A tryptophan juts from a loop of the target, an amidohydrolase family protein from Achromobacter, offering a broad ring for a binder to pack against. The design set against it is a minibinder of 64 residues. All structures and binding outcomes here come from computation, and none has been tested by experiment.

Target sequence: GVAVADDDVADTELTRLHDAGVRGVRVNLESTGASDAAAVSRALSAWAGRLAGQGWHIQVYASLDAIASAAPTLARLPVPVVLDHFAMIPAQLALDDPRVLQVLDLVGSGAAYVKLSASYRISTAPHDGGEAQRITALTRAFIDRNPDRALWASDWPHTNREPGKLPTEISAYRDVPADRLVREIGSWLPDAALQRQVLAANPAALYGF

Starting binder sequence: MEADLVMAGDFTEAAEELMKENGIDLNDPEYQELERAFKELLGEEEFKKARGSIADLFLSPKSR

Structure prediction before any mutation:
């Protein structure tokens, strides 16, 4: 599992999460002040220092601009990095865009994993013709750079809120049927060996099991 | 949740308690359909390795 945690979370709580199987901390670079590269670098380095040597990773949820700006820091962290939701690369963005190339380089070097998840977060029409083809092409670009650094996730459950609160942003898009996710996987990962690598072997390596 | 896959097919009591604290219900029909579909896609052995990714659980630890 992955935790959303404030930077002042107690070490005892991290231990409790670890015992429950949590191995990642989700960091939102936008809330850290993405326009202040030094502040972002300090926040990422502080988390990496707390997590180093414990089998934990940092999961980054941020805009493509924020990820690209942080790429030099992300490349040097002493823990694995996971870029959520296709690194938030919009489906219509050209694959030779400099920011896309920076993300592809992070994955290609092995410094970061990319999570191939939640196509509806990078496209308003992720299953329609041209956009579906663009998302598949983006997936293939990641795989071609490093098939050992791709992950998949369902984005379920669609809540990032404290217990007892309804997810307001996600509720309008929560109808994501399982058969649609299976079809996406078939399109993105066209053979069974690649599917097993991305769905099972790569997460096993990241989580150490 | 991927760490729960080390436990071979079942979540630990600690993981179940943490899920309950965060309002996550694995009896939810939507989750059960995901589980069924991915067992069919991957087979039981590989499904156990993938289970955490299928759930994609994000947990909010309590502040101290």
């Amino acid at each position: 599992g992955v935790a959303v945690a404030d930077d002042d979370v107690a070490d005892t709580e991290l231990t409790r999460l670890h015992d429950a199987g949590v191995r990642g901390v989700r960091v939102n670079l936008e809330s850290t002040g993405a326009s202040d590269a030094a502040a972002v670098s300090r926040a990422l380095s502080a988390w990496a220092g707390r997590l180093a040597g414990q089998g934990w990773h940092i999961q980054v949820y941020a805009s493509l601009d924020a990820i690209a700006s942080a790429a030099p820091t992300l490349a040097r962290l002493p823990v694995p990095v996971v870029l959520d939701h296709f690194a938030m690369i919009p489906a219509q963005l050209a694959l030779d865009d400099p920011r896309v190339l920076q993300v592809l380089d992070l994955v290609g070097s092995g410094a970061a994993y990319v999570k191939l998840s939640a196509s509806y977060r990078i496209s308003t029409a992720p299953h329609d013709g041209g956009e579906a083809q663009r998302i598949t092409a983006l997936t293939r670009a990641f795989i071609d750079r490093n098939p050992d650094r791709a992950l998949w996730a369902s984005d379920w459950p669609h809540t990032n809120r404290e217990p007892g609160k309804l997810p307001t942003e996600i509720s309008a898009y929560r109808d994501v049927p399982a058969d649609r996710l299976v079809r996406e996987i078939g399109s993105w990962l066209p053979d069974a060996a690649l599917q097993r690598q991305v769905l099972a072997a790569n997460p096993a390596a990241l989580y150490g099991f | 949740m991927e760490a729960d896959l080390v436990m071979a097919g079942d979540f630990t009591e600690a993981a179940e308690e943490l899920m309950k604290e965060n309002g996550i219900d694995l009896n939810d029909p939507e989750y059960q359909e995901l589980e069924r579909a991915f067992k069919e896609l991957l087979g039981e052995e590989e499904f156990k390795k993938a289970r955490g990714s299928i759930a994609d659980l994000f947990l909010s630890p309590k502040s101290r």

In the starting model, the binder's second and third helices and nearby loops gather around that tryptophan, W156. Its first helix rests on target L17 and A20, and its tail runs along the target's N-terminus.

## Candidate 1: position 55

Swapping A to L at position 55 is predicted to strengthen binding. Both residues pack from the third helix against target W156, but leucine's larger nonpolar surface probably covers more of the ring. The swap is carried forward.

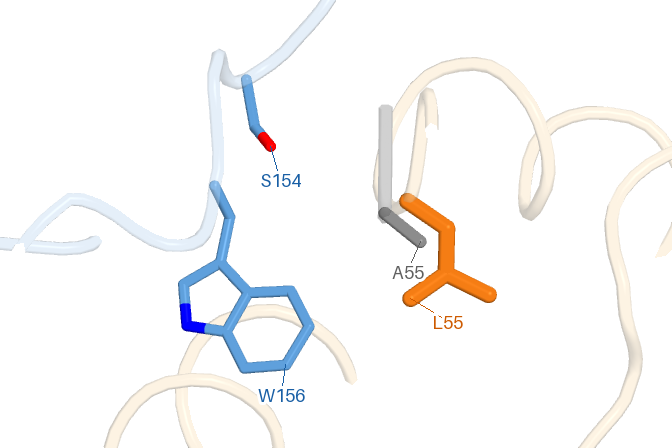
A to L at position 55 beside target S154 and W156, with the old side chain gray, the new one orange and the target's residues blue. The close-ups each come from a single predicted structure, whose polar contacts are dashed; the description keeps to bonds found in a majority of the models.

## Candidate 2: positions 28 and 57

The pair D to Q at position 28 and L to F at position 57 is predicted to be neutral. Both are loop residues that withdraw from target W156: Q28 only grazes it, while F57 settles on target P157 and keeps its backbone hydrogen bond to V2. The new packing may offset the old, and neither swap is kept.

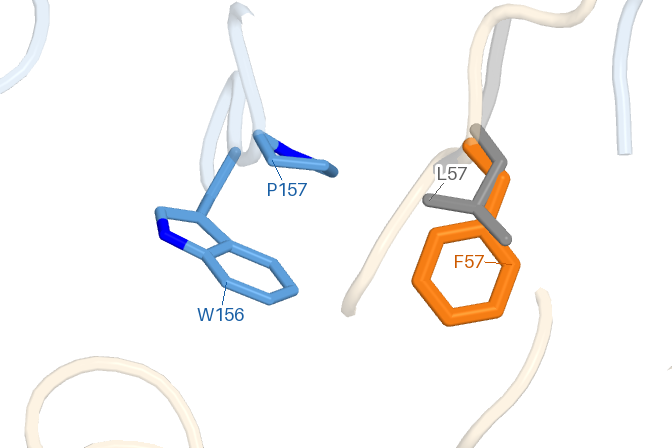
L to F at position 57, with target W156 and P157.

## Candidate 3: position 14

With A to Y at position 14, predicted affinity is far lower. The alanine, in the first helix, sits against target A20, and the variant cannot be placed on the target with confidence. A tyrosine ring probably does not fit where two methyl groups meet, so alanine stays.

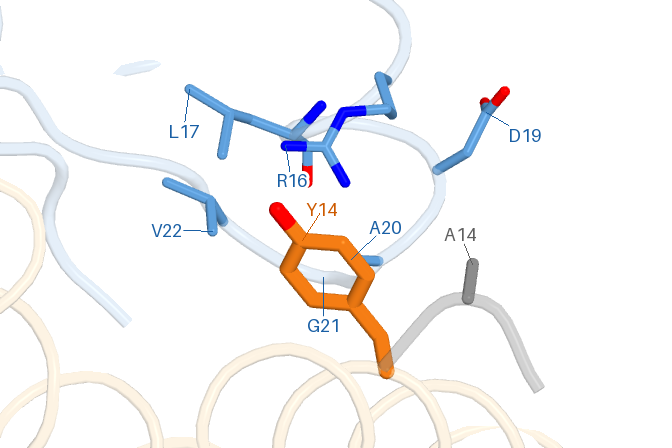
A to Y at position 14, overlaid on the earlier pose near target R16, L17 and A20.

## Candidate 4: positions 38 and 42

Changing F to I at position 38 and L to I at position 42 leaves predicted affinity about level. From the second helix, F38 spans target W152, V182 and I185. I38 reaches only W152, though binder L41 takes up I185. I42 still packs on target L199 and trades a backbone hydrogen bond to R196 for packing. The patch stays covered by nonpolar groups, which may explain the tolerance. The best design so far stands.

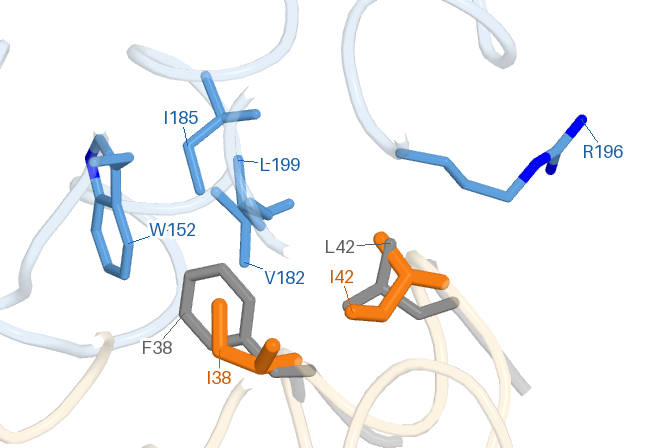
F to I at position 38 and L to I at position 42, with target W152, V182, I185, R196 and L199.

## Candidate 5: positions 56 and 59

D to M at position 56, with L to Y at position 59, is predicted to leave binding unchanged. In the binder's tail, methionine replaces a salt bridge to target K115 with packing against that lysine. Y59 keeps the backbone bonds to target V2 and V4 and adds packing on G1 and V22. Either the salt bridge is dispensable or the extra packing makes up for it. The pair is dropped.

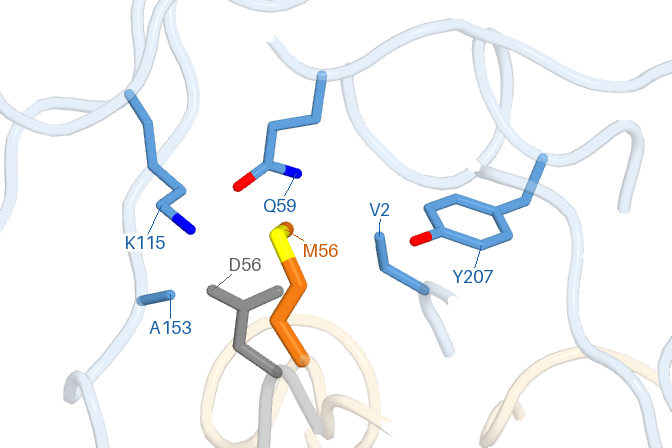
D to M at position 56, with target Q59, K115, A153 and Y207.

## Candidate 6: positions 21 and 61

Together, E to W at position 21 and P to M at position 61 are predicted to destabilize the complex severely. E21, in the first helix, forms a salt bridge with target R16, and P61, in the tail, lies against target A5, V9, E13 and L17. No reliable pose emerges for the variant. The lost charge, the added bulk or a floppier tail could each be responsible, and both swaps are discarded.

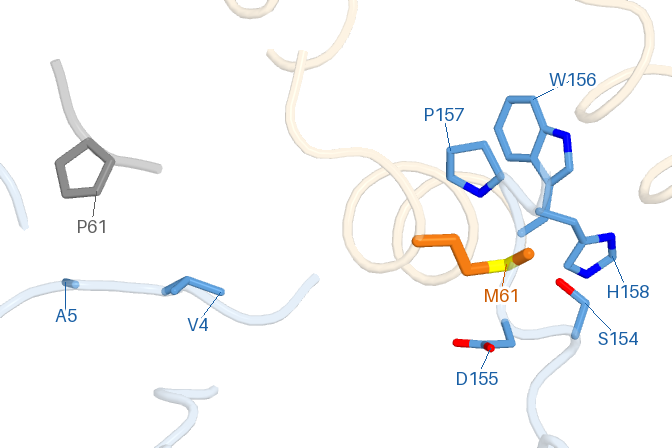
P to M at position 61, overlaid on the earlier pose with target V4, A5 and S154 to H158.

## Candidate 7: positions 52 and 57

The candidate with G to A at position 52 and L to A at position 57 is expected to be a stronger binder. G52 has no lasting contact, whereas A52 packs on target Y207, and alanine generally steadies a helix better than glycine. A57 gives up target W156 and the backbone bond to V2 in favor of P157. Binder D56 also gains a hydrogen bond to the backbone of target D155. The credit cannot be divided, and both alanines join the best design so far.

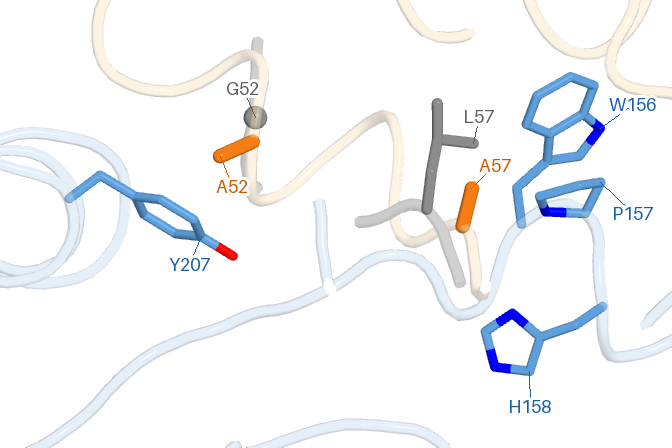
L to A at position 57 and G to A at position 52, with target W156, P157, H158 and Y207.

## Candidate 8: position 31

Y to F at position 31 is predicted to be neutral. Either ring packs from the second helix onto target W156, which suggests that the hydroxyl contributes little. Tyrosine is retained.

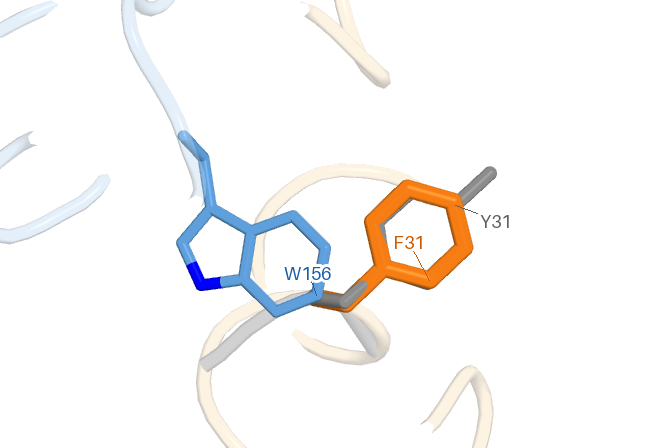
Y to F at position 31, beside target W156.

## Candidate 9: positions 42 and 58

Combining L to W at position 42 with F to Q at position 58 is predicted to weaken binding sharply. L42 rests on target L199, and F58, in the tail, on target V2, V4, R26 and H158. The variant's placement is too uncertain to read contacts from. Tryptophan may crowd the surface at L199, or glutamine may be a poor substitute for the ring. Neither is adopted.

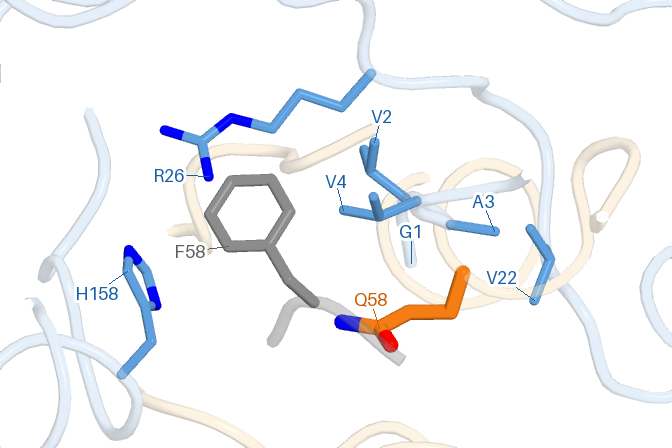
F to Q at position 58, overlaid on the earlier pose near target V2, V4, R26 and H158.

## Candidate 10: positions 31 and 52

Predicted affinity is lower with Y to F at position 31 and A to E at position 52. F31 still packs on target W156, and that swap alone was predicted to be neutral in the same design, so suspicion falls on E52. It keeps target Y207 and even adds a hydrogen bond to the backbone of G1, but confining a charge beside an aromatic ring may cost more than that bond returns. The pair is set aside.

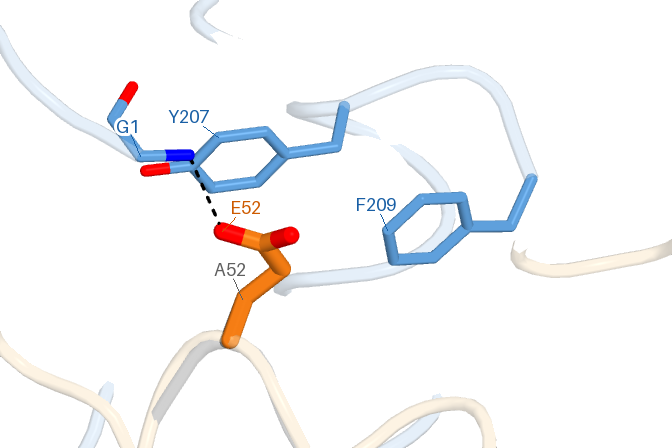
A to E at position 52, with target G1, Y207 and F209.

## Candidate 11: positions 56 and 58

Swapping D to G at position 56 and F to Y at position 58 is predicted to be deleterious. Glycine loses the salt bridge to target K115 and the hydrogen bonds to D155 and W156. Unlike methionine earlier, it offers almost no packing in return, and it may loosen the loop. Y58 keeps target R26 and bonds to D84 but leaves V2, V4 and H158. Either loss could matter, and neither swap goes forward.

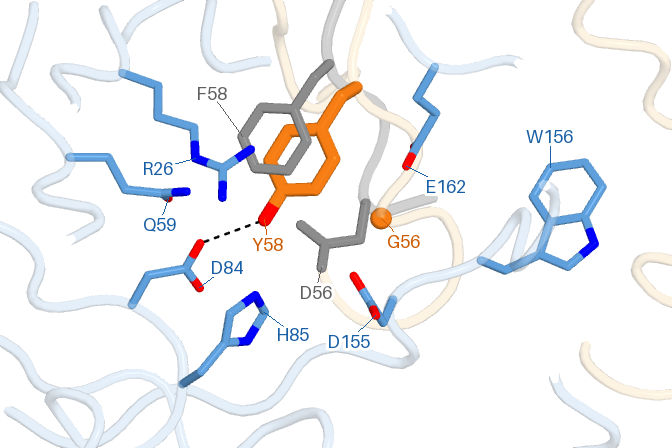
F to Y at position 58 and D to G at position 56, with target R26, Q59, D84, D155 and W156.

## Candidate 12: positions 4 and 58

D to E at position 4, paired with F to K at position 58, is predicted to stabilize the complex. D4, in the binder's N-terminal strand, makes no persistent contact. E4 pairs its backbone with target R23 and G24, hydrogen-bonds to Q59 and forms a salt bridge with K115. Binder M1 and E2 also engage, at target W47 and R26 respectively. K58 forms a salt bridge with target D155, despite lying near the positive R26 and K115.

The gain plausibly comes from the newly docked strand and the matched charges, though neither swap is isolated. Both are carried forward.

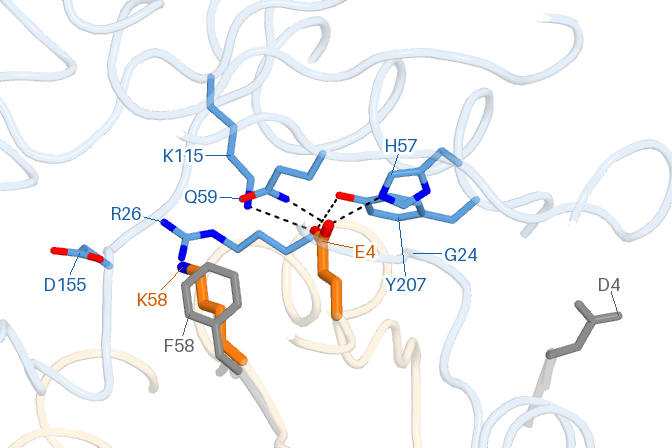
D to E at position 4 and F to K at position 58, with the old binder overlaid on the new pose near target G24, R26, Q59, K115 and D155.

## Candidate 13: positions 38 and 42

With F to L at position 38 and L to E at position 42, the design is expected to be a much weaker binder. L38 loses target W152, V182 and I185 and merely brushes L199, while E42 sets a charge against that same leucine. Both changes seem ill suited to a nonpolar patch, even though binder L41 again takes up I185. The best design so far is unchanged.

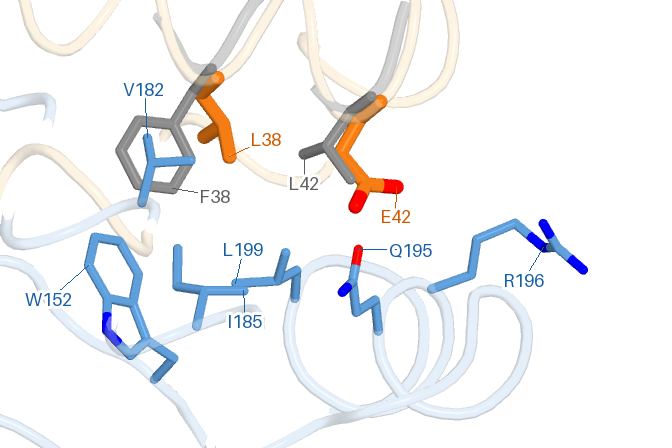
F to L at position 38 and L to E at position 42, with target W152, V182, I185 and L199.

## Candidate 14: positions 31 and 56

Y to H at position 31 and D to E at position 56 are together predicted to weaken binding. H31 still meets target W156, but with a smaller, more polar ring. E56 keeps the salt bridge to target K115, yet turns from A153, D155 and W156 toward Q59 and Y207. The pose shifts, and binder E2 loses its bonds to target R26. Matching the charge at 56 may not be enough, although histidine could also be at fault. Both swaps are dropped.

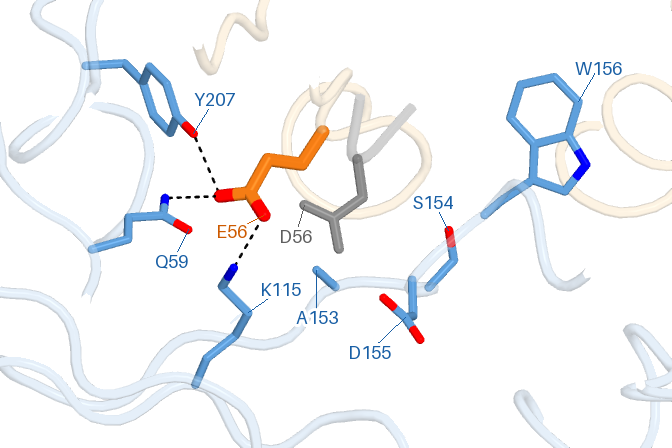
D to E at position 56, with target Q59, K115, D155, W156 and Y207.

## Candidate 15: positions 3 and 46

The pair A to I at position 3 and E to D at position 46 is predicted to be beneficial. A3 only skims the target, whereas I3 packs on target V25 and W47, and its branched side chain suits a strand. Binder M1 moves from W47 to target V27, T32 and A43, and E2 lets go of R26. In the third helix, D46 keeps the contact with target A200 and adds a salt bridge to R196. Either swap could account for the gain, and both are kept.

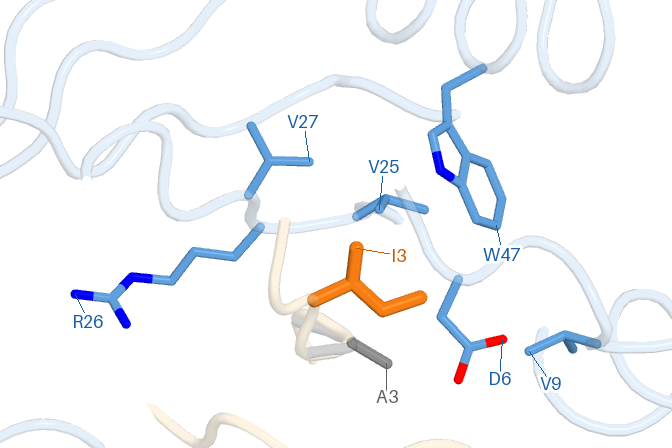
A to I at position 3, with the old binder overlaid on the new pose near target V25, V27 and W47.

## Candidate 16: position 38

On its own, F to L at position 38 makes predicted affinity much lower. Leucine holds target W152 but loses V182 and I185, suggesting that the ring's reach matters. This could explain much of the loss in candidate 13. However, isoleucine lost the same contacts in candidate 4 without a predicted penalty, in an earlier design and alongside a second swap, so contacts alone do not explain the difference. Phenylalanine stays.

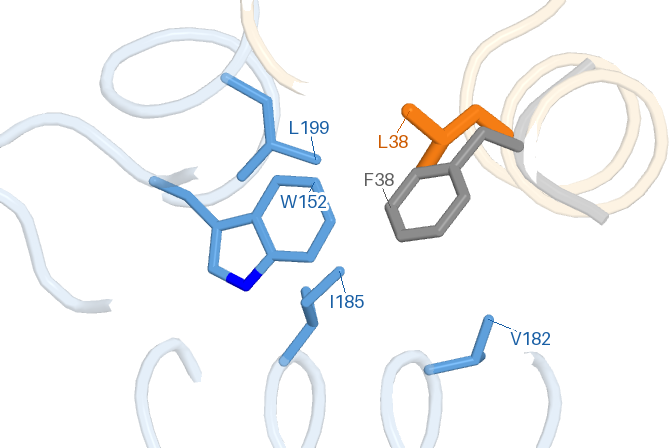
F to L at position 38, with target W152, V182, I185 and L199.

## Candidate 17: positions 3 and 31

Changing I to N at position 3 and Y to F at position 31 is predicted to destabilize the complex. N3 still touches target V25 and W47 and adds a hydrogen bond to the backbone of A5, while F31 remains on W156. Since F31 alone was predicted to be neutral in an earlier design, the likelier cause is a polar amide in a nonpolar pocket. Neither swap is retained.

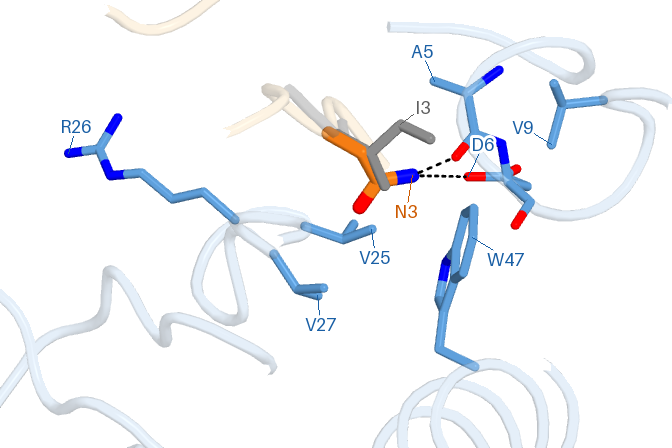
I to N at position 3, with target A5, V25 and W47.

## Candidate 18: position 7

M to N at position 7 has no appreciable effect on predicted affinity. M7, in the binder's strand, packs on target V22, whereas N7 makes only glancing contact with target A20, G21 and F209, and the pose shifts. The methionine's packing appears to matter little, but the swap brings no gain and is not kept.

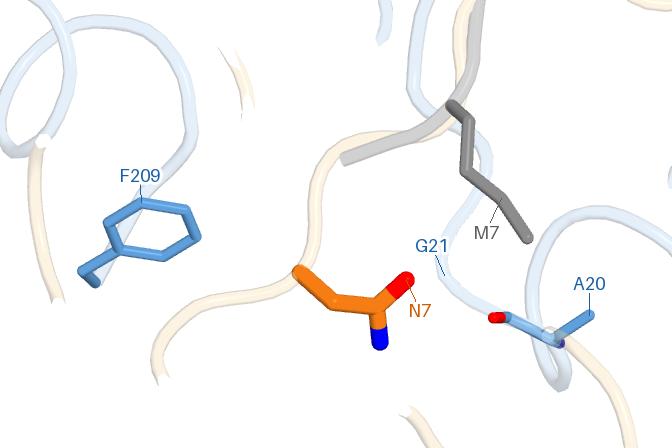
M to N at position 7, with the old binder overlaid on the new pose near target A20, G21 and F209.

## The resulting design

The best design overall is candidate 15, which differs from the start by I3, E4, D46, A52, L55, A57 and K58. It is expected to be a far stronger binder than the starting design, and its interface is modelled with confidence.

Final binder sequence: MEIELVMAGDFTEAAEELMKENGIDLNDPEYQELERAFKELLGEEDFKKARASILDAKLSPKSR

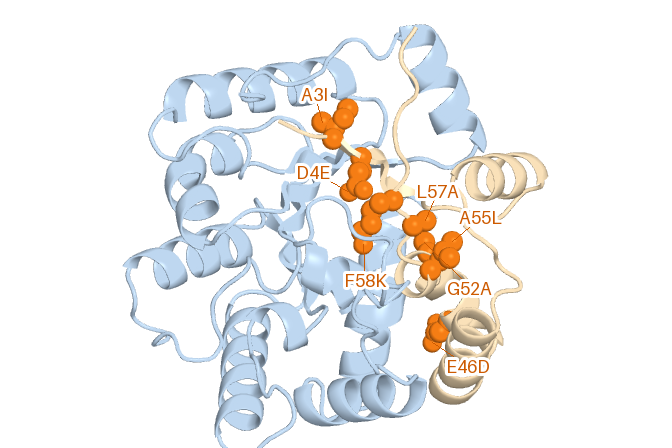
The final complex, with the target pale blue, the binder pale orange and the side chains that differ from the start as orange spheres.

The predictions favor nonpolar cover over three parts of this target. Target W156 takes leucine at binder position 55 and tyrosine or phenylalanine at 31. The patch of target W152, V182, I185 and L199 is best served by phenylalanine at 38 and leucine at 42, although isoleucine at both is tolerated. Target V25 and W47 suit isoleucine at 3, part of a binder strand that pairs its backbone with the target between G21 and N28. Alanine fits the close approaches, at 14 against target A20 and at 52 against Y207.

The predictions also favor complementary charges, though each was varied only alongside another swap. In the final model, binder E4 pairs with target R26, D46 with R196, D56 with K115, and K58 with D155.

The swaps to avoid, on this computed evidence, are a bulky ring at 14, leucine at 38 and probably a polar residue at 3 or an acid at 52. Tryptophan or glutamate at 42, glycine or glutamate at 56, histidine at 31, glutamine or tyrosine at 58, and the changes tried at 21 and 61 also warrant caution, since they appear only in pairs predicted to weaken binding.